Student: The target is PhoU, a phosphate transport accessory protein from Bacillota: MRHKFEDQLQELKKKIVEMSVLVEKALEQAMESLKNRDMALAEKVVSDDGLINDSEQDIELLCTHLVATQQPFASDLRNIVASYKIISSLERMGDLSVDIAKVSLRIGPDPLIKPLIDMPKMAEIAIQMMRTAVQAFIYEDIELARSLAETDHKVDHYYKLIFNELNEMMAQDSAISGQAVYLLLATRYIERIGDYCTNIGEEVIYMQLGVRENLNK

The starting minibinder is: MSMSEKIDELAKKVKTKEAKRAARMIREYYEGGDVSLFDAIEAIMEGDDDGELVSLVDLLVDVLKEKSQ

The predicted pose of the binder on its target:
Amino acid sequence: MRHKFEDQLQELKKKIVEMSVLVEKALEQAMESLKNRDMALAEKVVSDDGLINDSEQDIELLCTHLVATQQPFASDLRNIVASYKIISSLERMGDLSVDIAKVSLRIGPDPLIKPLIDMPKMAEIAIQMMRTAVQAFIYEDIELARSLAETDHKVDHYYKLIFNELNEMMAQDSAISGQAVYLLLATRYIERIGDYCTNIGEEVIYMQLGVRENLNK
Amino acid sequence: MSMSEKIDELAKKVKTKEAKRAARMIREYYEGGDVSLFDAIEAIMEGDDDGELVSLVDLLVDVLKEKSQ
């Protein structure tokens, strides 16, 4: 039943793409809620976390079923093992997106101490990194996986910029420090999403070459 | 519950070395020691445990609210 196995392997890849779209939407909506002070949207992001968790469980069951009922060759087994690790990273990014929405709720509906400009740009880069990471896995593209290291440097650069800007603002005006620290927390979560994307890239490289490259340095 | 008690309670709950150090930095900042707000924030953000990170940030925000009253 090689034909059935190949169909199920394609279904596995499709489900991973679908899971990644749920995570992207969670991050997009968490950032929108923060930028626009939309508390109802933030609550929706938190309540929708179950969809990401359900998607992970479905993929895990399919992976387990394929291993238990098929005799996958070494390369197919490596794809299934990588799928377990990739969905774990995607679920962690989903948790971080929900945590950004929770930060939005902690700040509340009051005006932001500044308009968000760099943080949404940083989040857009993290979303593109998610797309790149998943595509690198789907197409087994080592060069695409390696490109995540350079893009992660851009995320790290935005983290440092925002960190320094918010700390300078707090030094000049202590009244805004509570919101500023929460904004730093949200920025930290976006930076960690970028790190999980590079972890996916490392799994793609390991799956193909058997070598662990560090894309997070 | 007093601020000192809140700080002590969290310091007992956190498990990682990073979080315990960050809690000590928050206490020293609160008590007017040699720890700046910047130092306390930097110590908090070095942690990798998300639950401890949120708890330490919430504590620091409570400290900042008290100082502004």

How does it sit?

Tutor: Every structure and effect on binding here comes from computation rather than measurement. On binder helix 3, Leu37, Phe38, Ile41 and Met45 cover a patch around target Phe163, Met170 and Leu184. On helix 4, Leu53, Val57, Leu60, Val61 and Leu64 line the target from Ser177 to Leu185. Binder Asp48, in the connecting loop, pairs with target Arg188, Asp50 with target Arg92 and Arg192, and Asp58 with target Arg106. This design is our first reference, meaning the best so far.

Student: The first trial is L53Q, at a leucine resting on target Leu185. I need a binder at least as good as the reference. Does it clear that bar?

Tutor: No, it is predicted to fall short. Gln53 only grazes target Leu185, Tyr189 and Arg192, and binder Asp50 loses its salt bridge to Arg92. Reduced hydrophobic packing probably contributes.

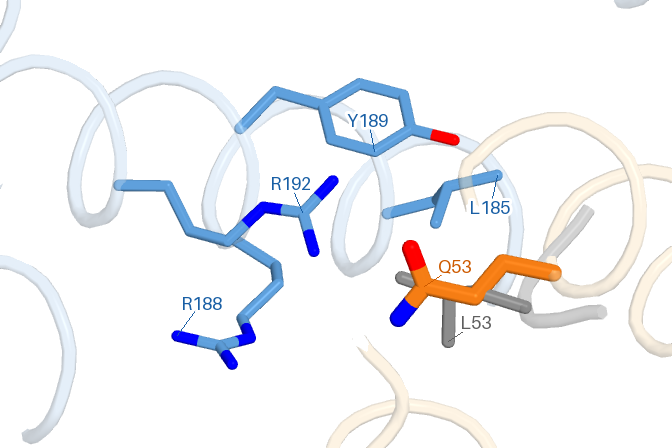
L53Q near target Leu185, Tyr189 and Arg192, with the old side chain gray, the new one orange and target residues blue. Throughout, dashed lines are the polar contacts of just the one model drawn; the text counts only contacts that most of the models share.

Student: Binder Leu64 lies against target Ser177. Is L64R going to bind worse?

Tutor: Yes, worse, by prediction. The variant has no reliable placement, so contacts cannot explain why.

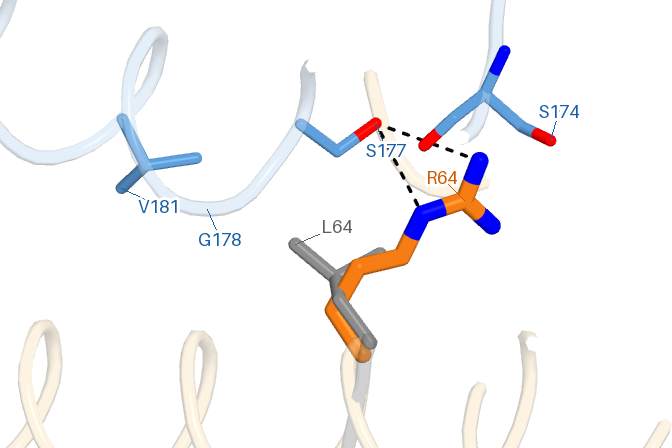
L64R beside target Ser177, Gly178 and Val181.

Student: Binder Val54 skims target Arg106, Leu185 and Tyr189; Val57 meets target Val181, Tyr182 and Leu185; Leu60 also meets Val181. V54L+V57K+L60I would impair recognition. True?

Tutor: True, the predicted impairment is large, and the pose is uncertain. Burying lysine's charge among hydrophobic residues could be costly, but its effect is not isolated.

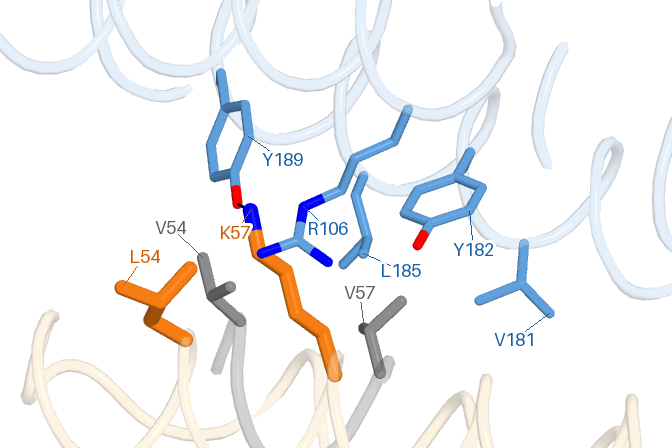
V57K and V54L with target Arg106, Val181, Tyr182 and Leu185.

Student: L53F replaces the leucine on target Leu185 with an aromatic residue. Does it at least match the reference?

Tutor: No, it is predicted to fall far short. No dependable pose emerges, so crowding by the ring is only a guess.

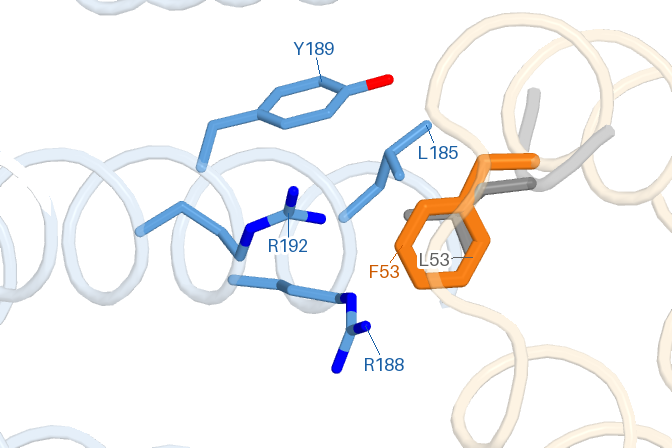
L53F near target Leu185, Tyr189 and Arg192.

Student: V57A shortens the valine touching target Val181, Tyr182 and Leu185. Will it bind worse?

Tutor: No, better in the model, and it becomes the reference. Ala57 just brushes Val181 and Leu185, and binder Leu60 comes off Val181. Lost contacts do not explain a gain, though a smaller residue may let the helices settle more comfortably.

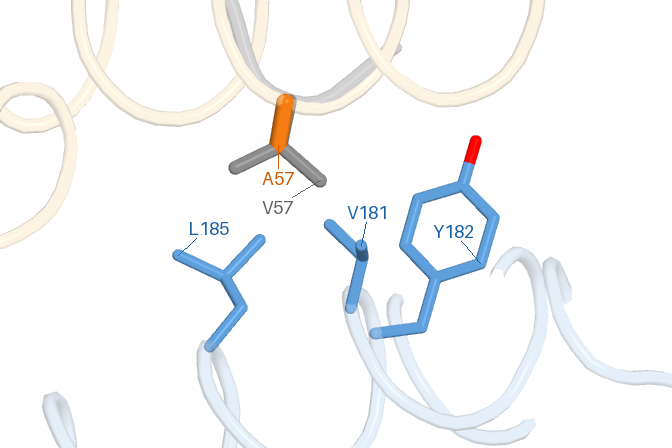
V57A facing target Val181, Tyr182 and Leu185.

Student: Binder Leu53 still rests on target Leu185. Is it true that L53I would impair recognition?

Tutor: True, and the computed loss is large. Ile53 scarcely reaches Leu185, and binder Asp48 and Asp50 lose their salt bridges to target Arg188 and Arg92, respectively. Isoleucine branches nearer the backbone, so shape seems to matter beyond hydrophobicity.

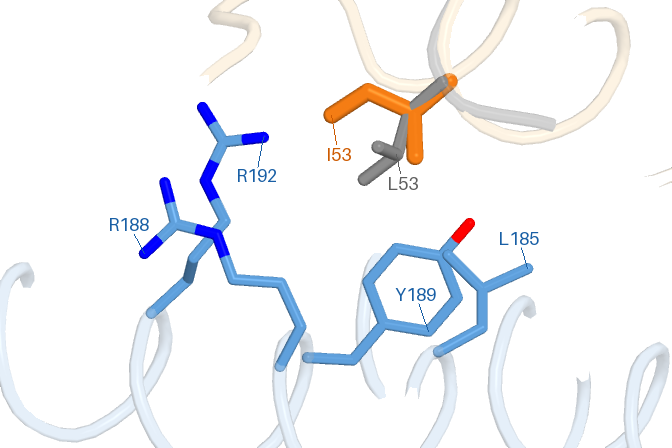
L53I near target Leu185, Arg188 and Tyr189.

Student: Binder Ile41 contacts target Phe163, Met170 and Leu184. Asp50 pairs with target Arg92 and Arg192 but lies near the like-charged Asp99, while binder Val54 makes only glancing contact. Does I41V+D50V+V54I clear the bar?

Tutor: No, its predicted binding falls short. Val50 meets target Tyr189 and Ile54 meets target Arg106 and Leu185, but Val41 keeps only Phe163. That loss may outweigh the gains, although the effects cannot be separated.

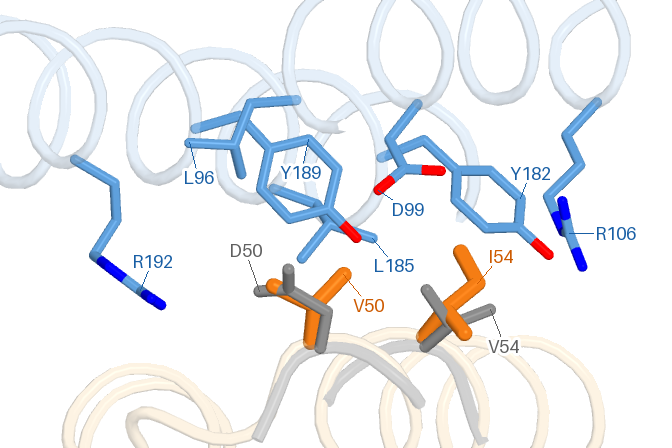
D50V and V54I with target Asp99, Arg106, Leu185 and Tyr189.

Student: In the binder's loop, Gly47 makes a backbone hydrogen bond to target Arg188. Is G47V going to bind worse?

Tutor: No, it is expected to bind better, and joins the reference. The backbone now bonds to target Arg192. With no side-chain packing evident, valine may help by restricting the loop's shape.

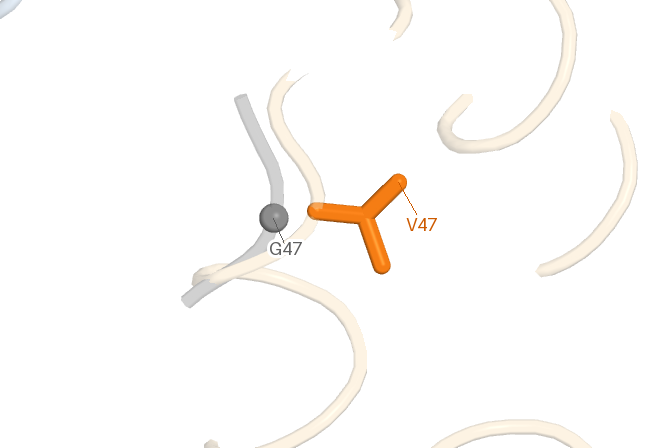
G47V, with no target residue near enough to be drawn.

Student: Binder Phe38 touches target Phe163 and Asn167, Leu53 now touches target Leu185 and Tyr189, and Val54 still skims the surface. F38Y+L53Q+V54A would impair recognition. True?

Tutor: Not true; predicted recognition improves, making this the reference. Tyr38 keeps the same partners and Ala54 remains peripheral. Gln53 lies on Leu185 and hydrogen-bonds to target Arg192. Binder Ile41 and Asp58 gain packing on target Val181 and Arg106, though Asp48 loses its salt bridge. Since L53Q alone is unfavorable in the starting design, its effect may depend on its surroundings, but no single substitution earns the credit.

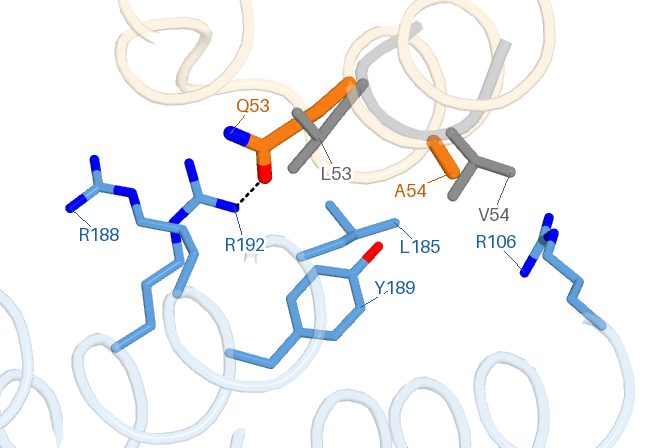
L53Q and V54A with target Arg106, Leu185 and Arg192.

Student: Binder Ala54 brushes target Arg106, Leu185 and Tyr189. Is A54Y at least as good as the reference?

Tutor: No, it falls far short in the prediction. Tyr54 reaches Leu185, but binder Asp58 stops packing against Arg106. The bulky ring may disturb that neighboring pair.

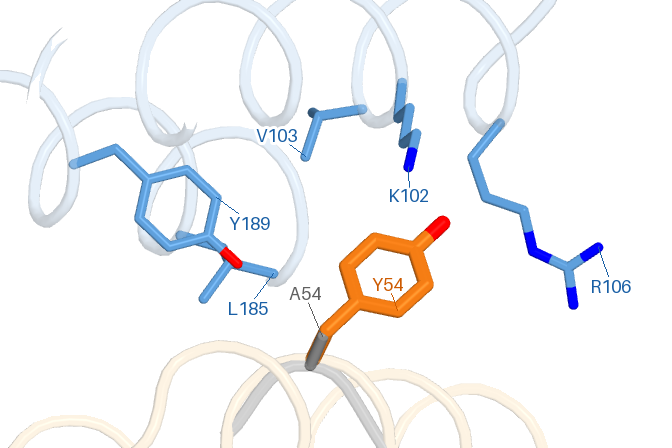
A54Y among target Lys102, Arg106 and Leu185.

Student: Binder Leu37 contacts target Met170, Asp48 grazes target Arg192, and Val61 nestles against target Gly178, Val181 and Tyr182. Will L37I+D48M+V61Q bind worse?

Tutor: Yes, far worse by prediction, with no trustworthy pose. A longer, polar glutamine may suit valine's snug site poorly, but the other substitutions could also be responsible.

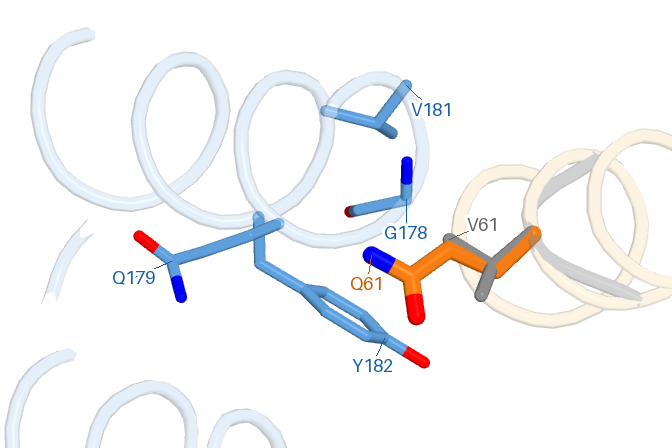
V61Q overlaid on the reference pose, near target Gly178, Val181 and Tyr182.

Student: L37E puts a charge where leucine meets target Met170. It would impair recognition. True?

Tutor: Not true; modelled recognition stays about steady, and the reference is unchanged. Glu37 still lies against Met170 and adds a hydrogen bond to target Ser177, while binder Ile41 leaves target Leu184. These changes may offset each other.

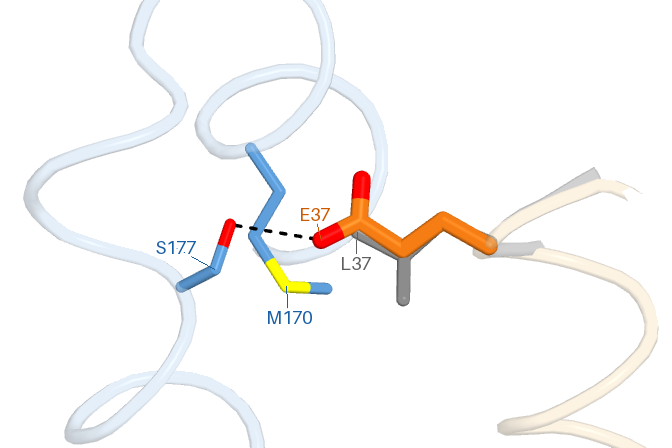
L37E beside target Met170 and Ser177.

Student: Binder Asp58 lies against target Arg106, forming a salt bridge, and hydrogen-bonds to target Tyr182. Does D58L clear the bar?

Tutor: No, it is computed to fall far short. Leu58 touches the same partners but cannot supply those polar bonds. Contacts gained elsewhere apparently do not compensate.

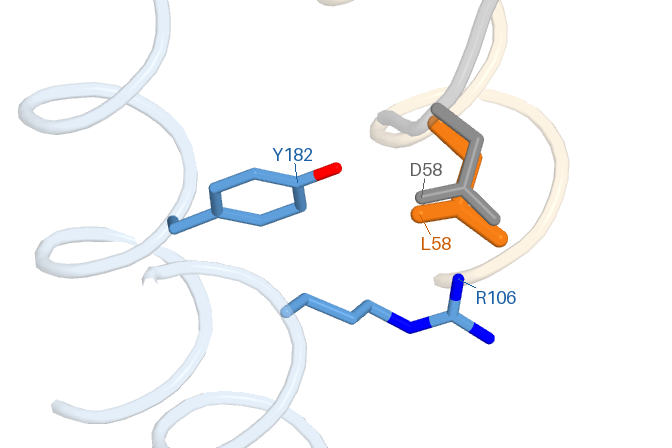
D58L with target Arg106 and Tyr182.

Student: Binder Lys12 and Ile44 have no persistent target contact, while Asp50 pairs with target Arg192 near Asp99. Is K12G+I44V+D50V going to bind worse?

Tutor: No, it is predicted to bind better, and becomes the reference. Gly12 and Val44 make no lasting contact either. Val50 settles against target Tyr189 and Arg192, and binder Asp48 gains a backbone hydrogen bond to Arg192, though some packing elsewhere is lost. Relieving repulsion from Asp99 could help, but D50V also appears in an unfavorable combination, so its own contribution is uncertain.

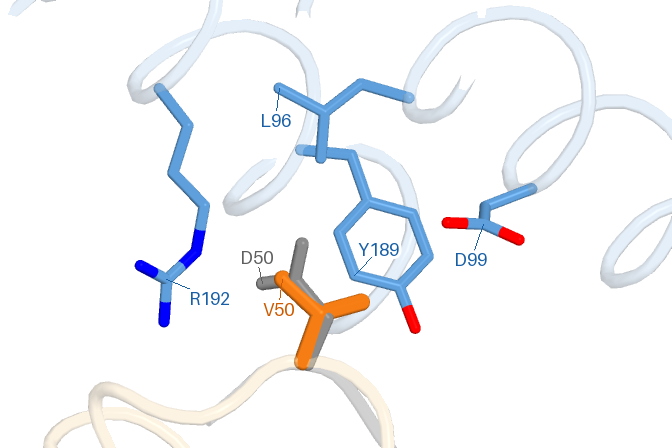
D50V among target Asp99, Tyr189 and Arg192.

Student: Binder Leu37 now only grazes target Met170 and Ser177, Val50 rests on target Tyr189 and Arg192, and Ala54 stays peripheral. L37F+V50I+A54L would impair recognition. True?

Tutor: True, according to the prediction. Phe37 covers target Met170, Ser177 and Val181, Ile50 shifts to target Leu96 and Asp99, and Leu54 meets target Lys102 and Arg106. However, binder Tyr38 leaves target Phe163 and Val47 loses its bond to Arg192. The added bulk may displace more useful contacts.

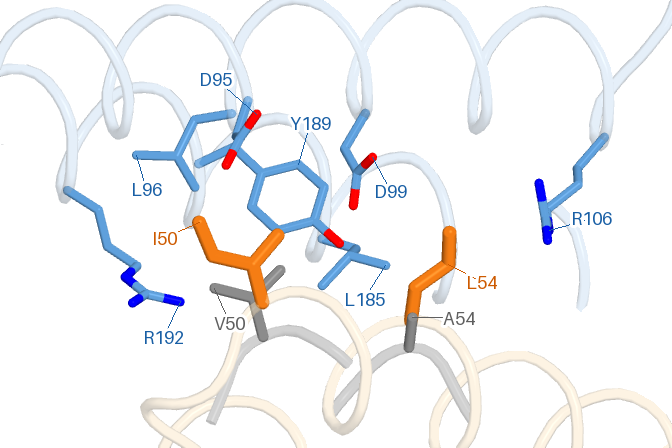
V50I and A54L with target Leu96, Asp99 and Arg106.

Student: Which design is best overall?

Tutor: The one carrying K12G+F38Y+I44V+G47V+D50V+L53Q+V54A+V57A. Its interface is confidently modelled, and its predicted binding is far better than the start's: MSMSEKIDELAGKVKTKEAKRAARMIREYYEGGDVSLYDAIEAVMEVDDVGEQASLADLLVDVLKEKSQ

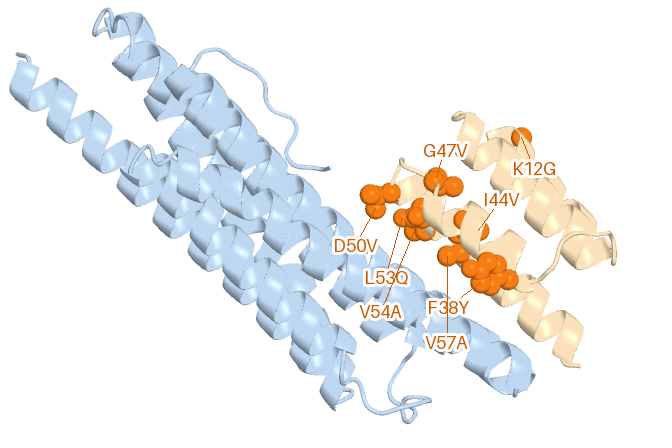
The final complex, with the target pale blue, the binder pale orange and side chains differing from the start as orange spheres.

Student: What does this target want from a binder?

Tutor: The predictions favor an aromatic residue at binder position 38 and hydrophobic Ile41 and Met45 over target Phe163, Met170 and Leu184, with binder Val61 and Leu64 along target Ser177 to Tyr182. They favor aspartate at 58 for its polar bonds to target Arg106 and Tyr182. Around target Arg192, the preferred arrangement combines the binder's Val47 loop backbone, Val50 and Gln53, the latter two supported only in combinations.

Small side chains suit position 57 and probably 54, while 37 tolerates glutamate. The predictions argue against phenylalanine or isoleucine at 53, bulk at 54, leucine at 58 and arginine at 64.